# Designing a minibinder against arsenate reductase

The target is an arsenate reductase from Alphaproteobacteria, an enzyme that converts arsenate to arsenite.

Target sequence: MITLYGIKTCETCRKATRALEEAGREVTVVDLRKDPPTTAFLEALIAAAPDKALNRSSATWRKLPDEEKARAETDLAGLLRDNPTLIKRPVIMDEDGGLYVGWNAETKFALGP

The binder is a helical miniprotein of 69 residues.

Starting binder sequence: ESEVERLRREVIRLLRELIRMGGVSAAQRELARELARELRHTPFSRDRLERILRRARRILRRARRAARQ

Predicted structure:
């Protein structure tokens, strides 16, 4: 069972889910807004992908006050908890608990058809 | 040379073999190409390299079996 963490409006998340299911994988989808991530999950994500966990390309990031943007350096887990749309999506956990961030060549090669 | 660097070189070698094989899909070949480029320029942790290695070995075994039949 693969777990995909995303949000409802994320087209890449839907595309990744479809591709994994077509490859014969059983996929459970977790919506980060409906099921807010724990601090422990966010800390694990940041540890696994320190440069990629924060989506600096998001409209949410661009609209944040400078004071809130500064939290990326001092309290990244808290910032992501408060603003789930800043989490890089999708985050995919394989059956062994391995984390993949993004629907990129590494993730597609490891998990895809 | 470290164990991680040896592993990285082995992963790159297998990805290049996949690129040349006839029994590998065009999509898998292109992904192997992209990943091999990334591995030459970006450090990967041991765990990530081992996951790629296991996957590459599985694809190679399947392709080699198909070629014999």
């Amino acid at each position: 069972m693969i777990t995909l963490y995303g949000i409802k409006t994320c087209e890449t998340c839907r595309k990744a889910t479809r591709a994994l299911e077509e490859a014969g994988r059983e996929v459970t989808v977790v919506d980060l807004r409906k099921d807010p991530p724990t601090t422990a999950f966010l800390e694990a994500l940041i540890a696994a992908a320190p440069d990629k966990a924060l989506n600096r390309s998001s409209a949410t990031w661009r609209k944040l006050p400078d004071e809130e943007k500064a939290r990326a350096e001092t309290d990244l887990a808290g910032l992501l908890r408060d603003n789930p749309t800043l989490i890089k999506r999708p985050v995919i956990m394989d059956e062994d608990g391995g984390l993949y961030v993004g629907w990129n060549a590494e993730t597609k090669f490891a998990l895809g058809p | 040379e470290s164990e991680v660097e040896r592993l990285r070189r082995e992963v790159i070698r297998l990805l290049r073999e996949l690129i040349r094989m006839g029994g590998v899909s065009a999509a898998q070949r292109e992904l192997a190409r992209e990943l091999a480029r990334e591995l030459r320029h970006t450090p990967f942790s041991r765990d990530r390299l081992e996951r790629i290695l296991r996957r590459a070995r599985r694809i190679l075994r399947r392709a080699r079996r198909a070629a014999r039949q």

The site lies mainly near the target's C-terminus. A helix presents Ala105, Glu106, Lys108, Phe109 and Ala110, and leads into a loop containing Gly112 and Pro113. Nearby are Leu99 and Tyr100, on a strand, and Lys52, in another loop.

All structures here are computed, and each change in binding is a model's assessment of the predicted interface, not a measurement. Each design makes one substitution in the binder and is compared with the working design, the best found up to that point.

## 1. p.Phe44Ile

The substitution p.Phe44Ile is predicted to weaken binding. Phe44, in a binder loop, rests against the target's Glu106, which isoleucine only grazes. The binder's Arg55 also loses its packing against the target's Ala110. The smaller side chain probably cannot cover the surface that the ring does, and Phe44 stays.

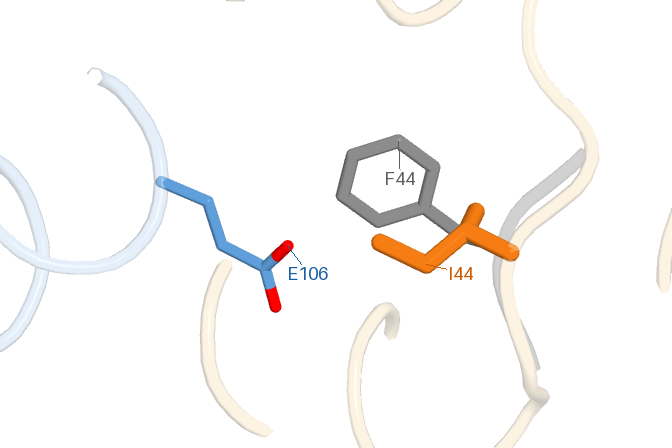
Close-up of p.Phe44Ile by target Glu106, with the old binder laid onto the new pose, the old side chain in gray, the new in orange and target residues in blue. Throughout, dashed lines are the polar contacts of just the one model drawn; only those that persist from model to model count as bonds in the text.

## 2. p.Arg55Met

With p.Arg55Met, predicted affinity is far lower. Arg55, on the binder's third helix, lies against the target's Phe109 and Ala110 and hydrogen-bonds to the backbone of Phe109, Gly112 and Pro113. Methionine is long and flexible but has no donors for backbone carbonyls, a likely part of the problem. The model cannot place this variant reliably.

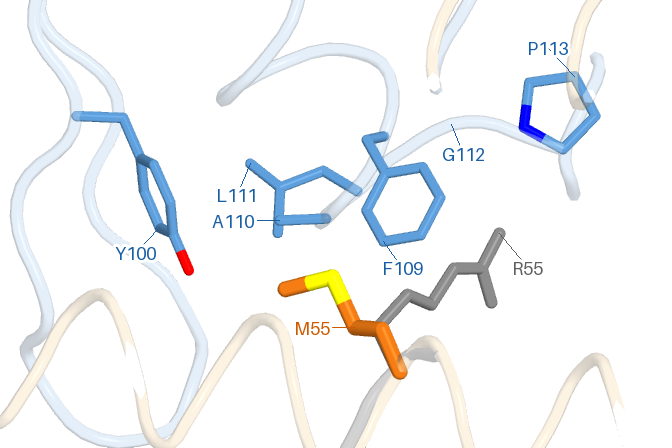
p.Arg55Met laid onto the earlier pose, with target Tyr100 and Phe109 through Pro113.

## 3. p.Ala32Glu

The design carrying p.Ala32Glu scores far below the working design. Ala32, on the binder's second helix, only brushes the target's Phe109, and with glutamate no dependable complex emerges. A larger, charged group may be hard to accommodate beside that nonpolar ring.

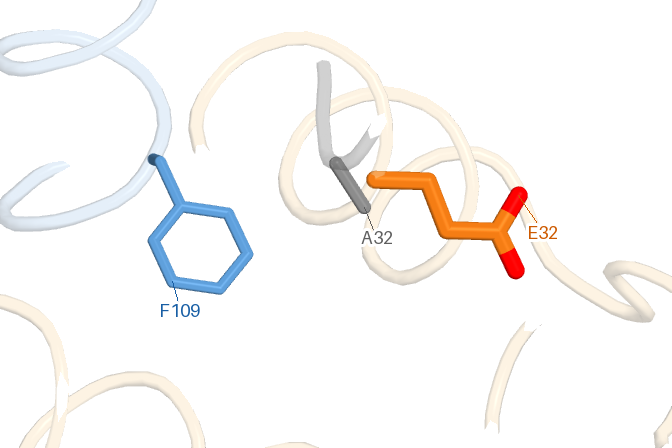
p.Ala32Glu laid onto the earlier pose, beside target Phe109.

## 4. p.Ala32Arg

p.Ala32Arg is predicted to bind much worse. Alanine's light touch on the target's Phe109 again gives way to an uncertain pose. Since both signs of charge fare badly, the likely trouble is bulk, or burying any charge here. A residue that makes little contact is not necessarily free to change.

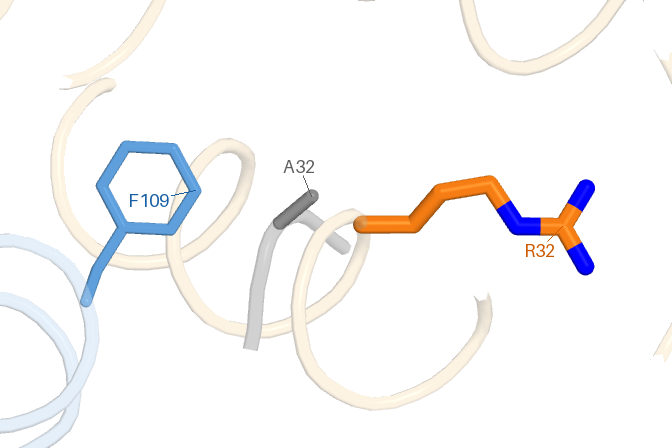
p.Ala32Arg laid onto the earlier pose, beside target Phe109.

## 5. p.Ile52Phe

Predicted affinity falls steeply with p.Ile52Phe. Ile52, on the binder's third helix, is one of the nonpolar residues surrounding the target's Phe109. Pairing aromatic rings can be favorable, but this variant has no trustworthy pose. A rigid ring may take up space that Phe109 needs.

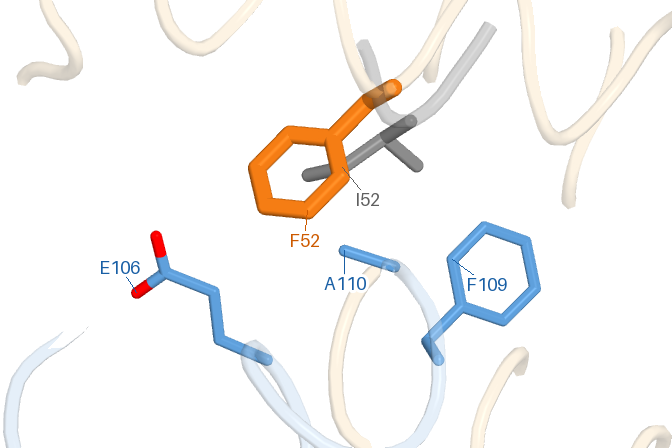
p.Ile52Phe with target Glu106, Phe109 and Ala110.

## 6. p.Leu18Ile

The substitution p.Leu18Ile leaves predicted affinity about the same. From the binder's first helix, either isomer touches the target's Phe109, so this side of the pocket seems to tolerate a change in branching. With nothing gained, the working design keeps Leu18.

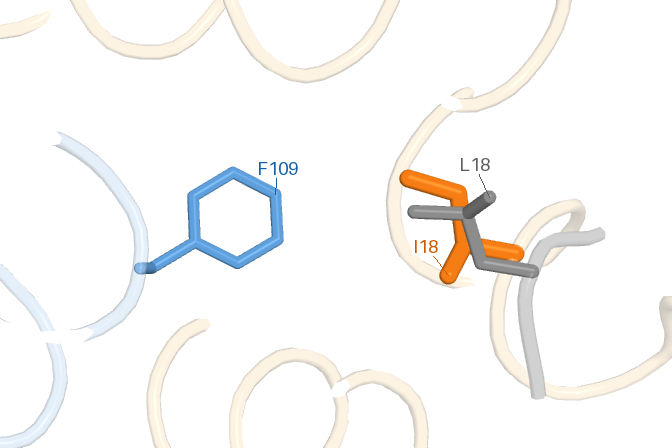
p.Leu18Ile with target Phe109.

## 7. p.Leu35Phe

p.Leu35Phe is predicted to weaken binding greatly. Leu35, on the binder's second helix, fits against the target's Glu106 and Phe109. With phenylalanine, the model finds no convincing arrangement of the two proteins. As at position 52, the ring may crowd the pocket.

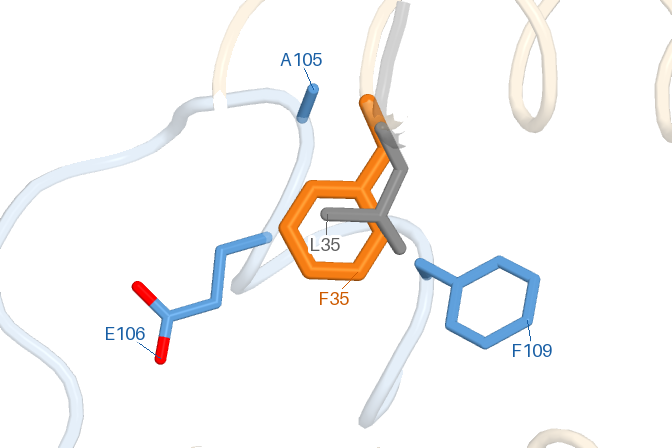
p.Leu35Phe with target Ala105, Glu106 and Phe109.

## 8. p.Leu35Ile

With p.Leu35Ile, the design scores well below the working design, by a large margin. Isoleucine keeps leucine's contacts with the target's Glu106 and Phe109 and adds Ala105. Meanwhile, the binder's Ile52 gains contact with Glu106 and its Phe44 loses it.

These shifts do not readily explain so large a drop. Isoleucine branches at the beta carbon, close to the backbone, which may disturb the fit. Position 35 appears sensitive to shape as well as size, and Leu35 stays.

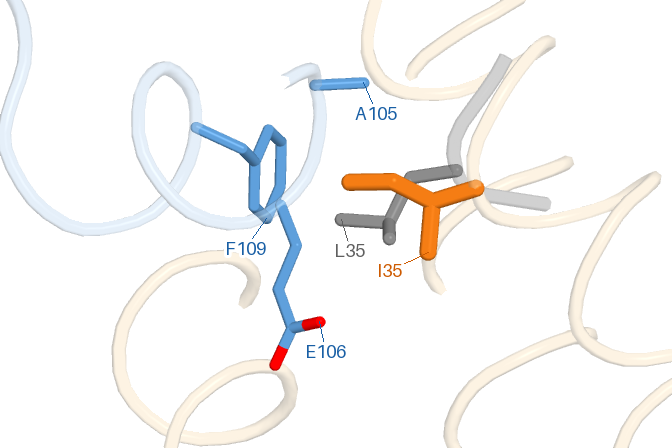
p.Leu35Ile with target Ala105, Glu106 and Phe109.

## 9. p.Ile59Leu

p.Ile59Leu is predicted to bind about as well as the working design. Position 59, farther along the binder's third helix, meets the target's Phe109 with either side chain. The exact shape seems to matter little here, and Ile59 is retained.

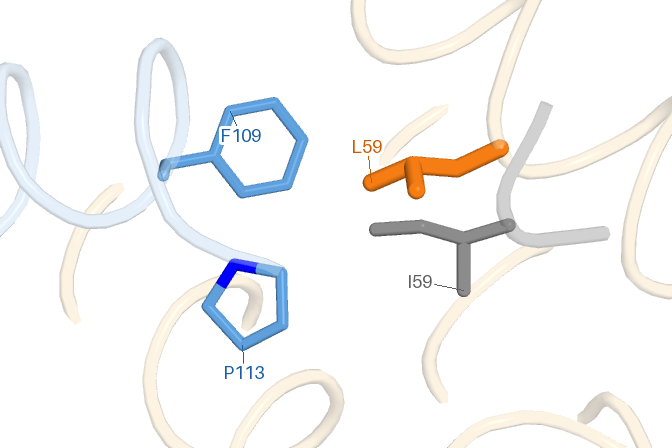
p.Ile59Leu with target Phe109 and Pro113.

## 10. p.Arg55Leu

Predicted affinity is much lower with p.Arg55Leu. Leucine suits a helix and could offer nonpolar surface to the target's Phe109 and Ala110, but it cannot reproduce arginine's hydrogen bonds to the target backbone. As with methionine, the pose is unreliable.

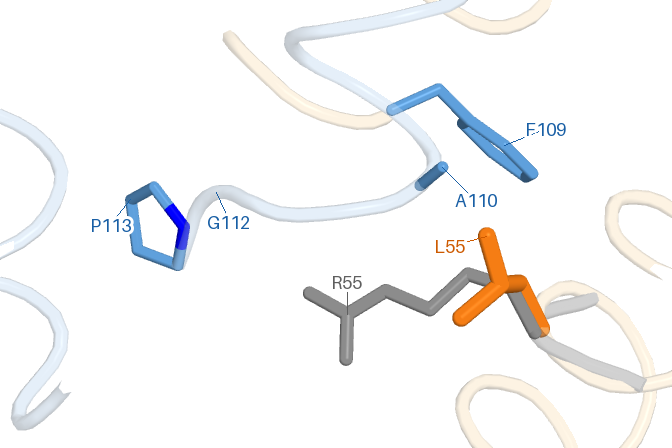
p.Arg55Leu laid onto the earlier pose, with target Phe109, Ala110, Gly112 and Pro113.

## 11. p.Arg51Ser

The substitution p.Arg51Ser is predicted to weaken binding sharply. Arg51, on the binder's third helix, both lies against the target's Tyr100 and hydrogen-bonds to it. The serine variant cannot be positioned with confidence. Serine is polar but probably too short for either role, which would leave the target's strand without an anchor.

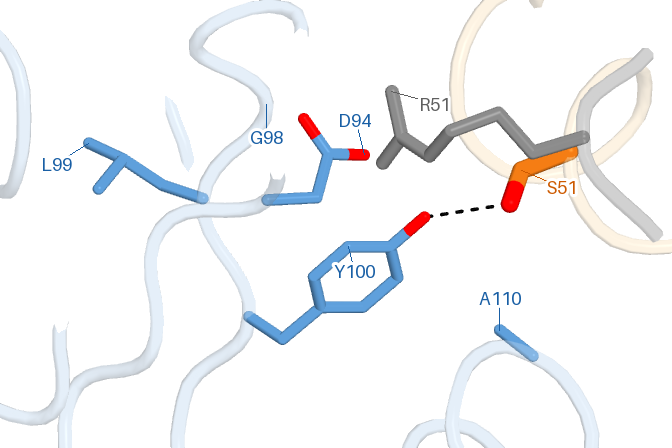
p.Arg51Ser with target Asp94, Gly98, Leu99, Tyr100 and Ala110.

## 12. p.Arg55Tyr

p.Arg55Tyr scores far below the working design, and no credible pose is found. Tyrosine can donate a hydrogen bond, but a lone hydroxyl on a rigid ring seems a poor replacement for arginine's flexible chain and broad guanidinium group along the target's C-terminal backbone.

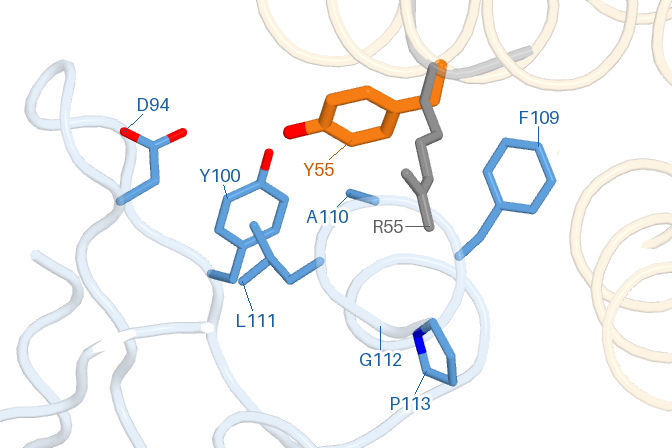
p.Arg55Tyr laid onto the earlier pose, with target Asp94, Tyr100 and Phe109 through Pro113.

## 13. p.Arg55Ala

The design with p.Arg55Ala is predicted to bind worse. Alanine still touches the target's Phe109 and Ala110, but the backbone hydrogen bonds are gone. The rest of the binder adjusts: Arg51 trades its hydrogen bond to the target's Tyr100 for a salt bridge with Glu106, Arg48 settles against Glu106 as Phe44 leaves it, and Leu35 reaches Ala105.

The penalty is milder than with methionine, leucine or tyrosine, so lost hydrogen bonds cannot be the whole explanation. Perhaps a small residue lets the interface resettle, while a bulky one obstructs it. Arg55 stays.

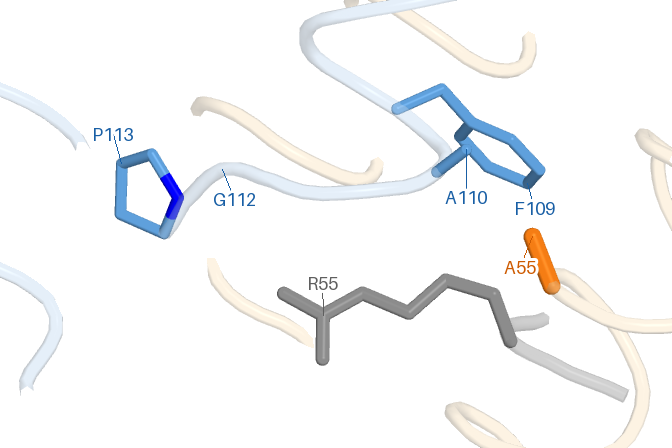
p.Arg55Ala with target Phe109, Ala110, Gly112 and Pro113.

## 14. p.Ile52Val

With p.Ile52Val, predicted affinity is lower. Valine keeps isoleucine's contact with the target's Phe109 but is one carbon smaller, and probably fills the space less well. Taken with the phenylalanine result, this suggests a narrow range of suitable sizes at position 52.

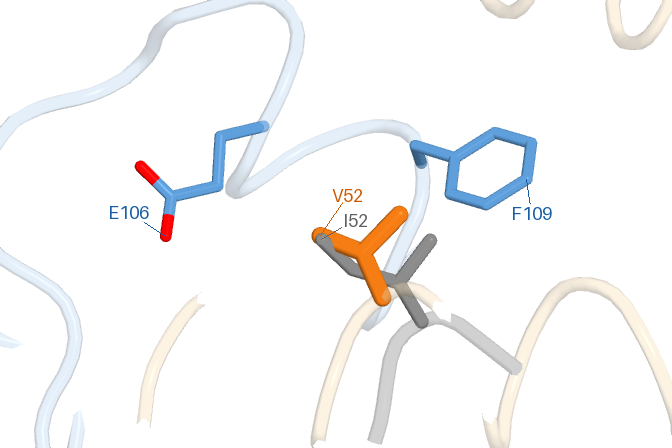
p.Ile52Val with target Glu106 and Phe109.

## 15. p.Gln28Asn

p.Gln28Asn is predicted to strengthen binding. Gln28, on the binder's second helix, hydrogen-bonds to the backbone of the target's Pro113, whereas the shorter asparagine only skims Pro113 and Phe109. The contacts do not explain the gain, though a compact amide may sit more easily by the end of the target chain. Asn28 enters the working design.

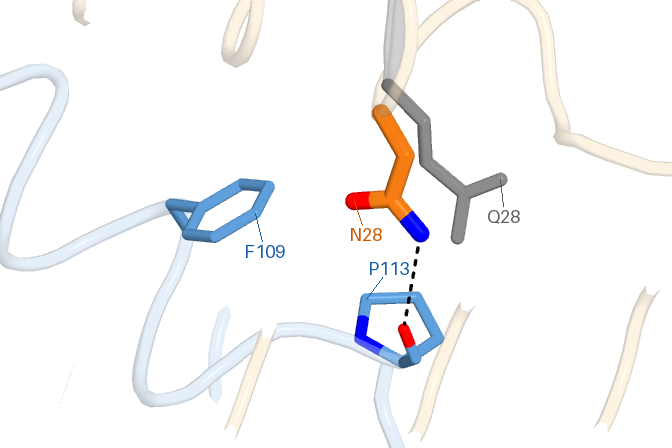
p.Gln28Asn with target Phe109 and Pro113.

## 16. p.Arg55Ile

p.Arg55Ile is predicted to bind far worse than the new working design, and its placement on the target is uncertain. Like methionine and leucine, isoleucine brings nonpolar bulk where arginine offers hydrogen bonds to the backbone of the target's Phe109, Gly112 and Pro113. That combination again seems poorly tolerated.

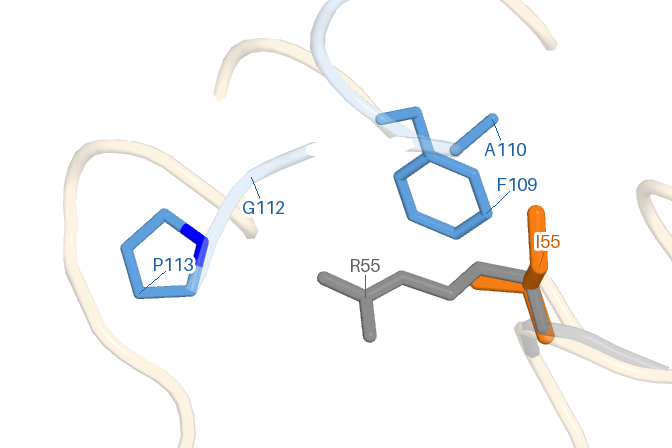
p.Arg55Ile laid onto the earlier pose, with target Phe109, Ala110, Gly112 and Pro113.

## 17. p.Ile52Leu

The substitution p.Ile52Leu scores above the working design. Leucine lies against the target's Phe109 as isoleucine does, and the binder's Arg55 gains a hydrogen bond to the backbone of the target's Ala110.

Leucine has the same volume as isoleucine, but branches farther from the backbone and favors helices more. It may seat the third helix better, without valine's shortfall or phenylalanine's bulk. Leu52 is carried forward alongside Asn28.

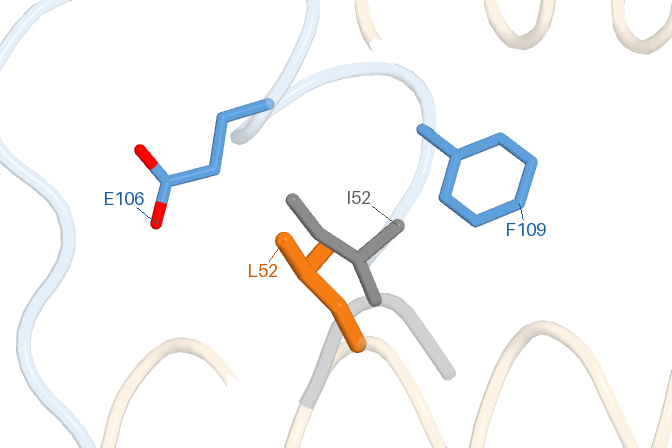
p.Ile52Leu with target Glu106 and Phe109.

## 18. p.Ile59Lys

Predicted affinity is essentially unchanged by p.Ile59Lys. Lysine preserves the packing against the target's Phe109 and adds hydrogen bonds to the backbone of Phe109 and Pro113. However, the binder's Arg55 loses its bonds to those same residues, and Leu52 loses contact with Phe109. Lysine seems to take over partners that were already satisfied, so gains and losses may cancel. Ile59 remains.

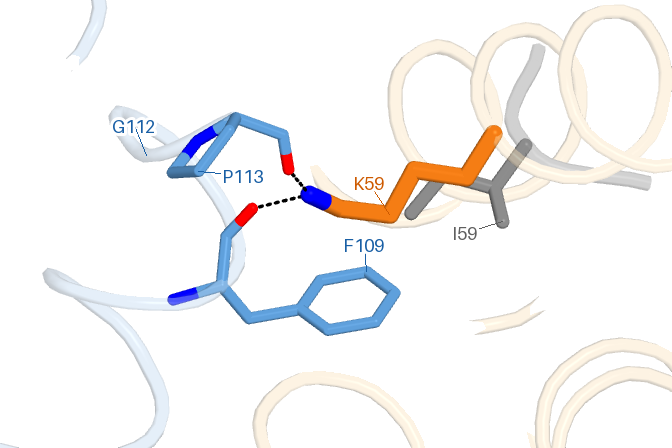
p.Ile59Lys with target Phe109, Gly112 and Pro113.

## 19. p.Asn28Val

p.Asn28Val is predicted to weaken binding. In the working design, which now includes Leu52, Asn28 does hydrogen-bond to the backbone of the target's Pro113. Valine is similar in size but has no polar group, and it makes only a glancing contact. Position 28 appears to favor a side chain that is both short and polar, and Asn28 stays.

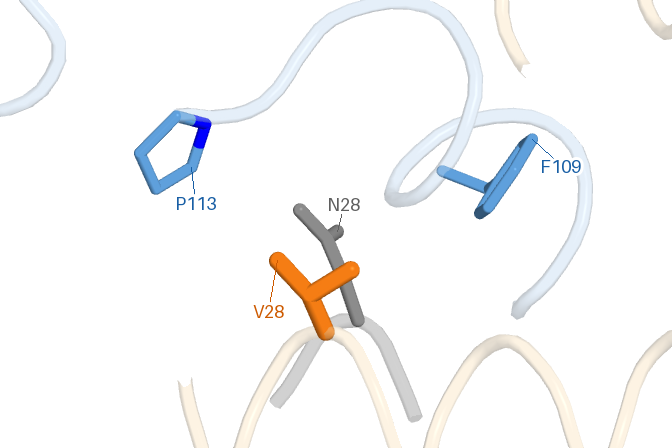
p.Asn28Val with target Phe109 and Pro113.

## The final design

The best design overall carries p.Gln28Asn and p.Ile52Leu. It is predicted to bind far better than the starting design, and its interface is modelled with confidence.

Final binder sequence: ESEVERLRREVIRLLRELIRMGGVSAANRELARELARELRHTPFSRDRLERLLRRARRILRRARRAARQ

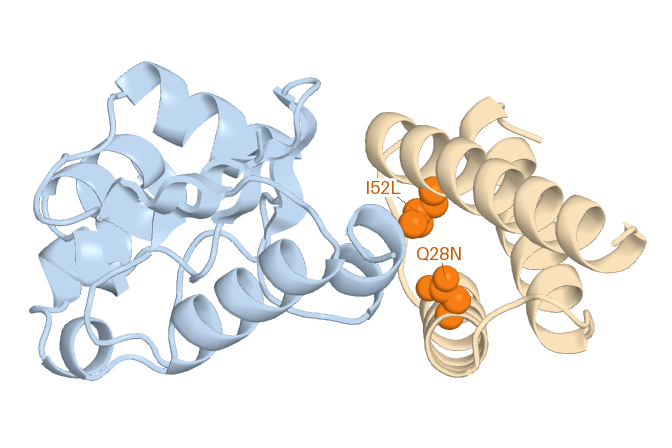
The final complex, with the target in pale blue, the binder in pale orange and the substituted side chains, Asn28 and Leu52, as orange spheres.

## What this target wants from a binder

The predictions favor a close-fitting aliphatic pocket around the target's Phe109, formed by the binder's Leu15, Leu18, Leu31, Leu35, Leu52, Ala56 and Ile59. Leucine is the preferred residue among those tried at 35 and 52, and the small alanine at neighboring position 32. Position 18 also accepts isoleucine, and 59 accepts leucine or lysine. Leu15, Leu31 and Ala56 are untested.

Around the pocket, the predictions favor polar groups with a suitable reach. The binder's Arg55 bonds to the target backbone at Phe109, Ala110, Gly112 and Pro113, its Arg51 engages Tyr100 and the backbone of Leu99, and its Asn28 meets Pro113. The target's Glu106 is covered by the binder's Phe44, preferred over isoleucine, and forms a salt bridge with Arg48, an untested residue that also sits near the like charge of the target's Lys52.

The predictions argue against phenylalanine or beta-branched residues at 35 and 52, large charged residues at 32, serine at 51 and valine at 28. They disfavor every tested replacement of Arg55, especially the bulky ones.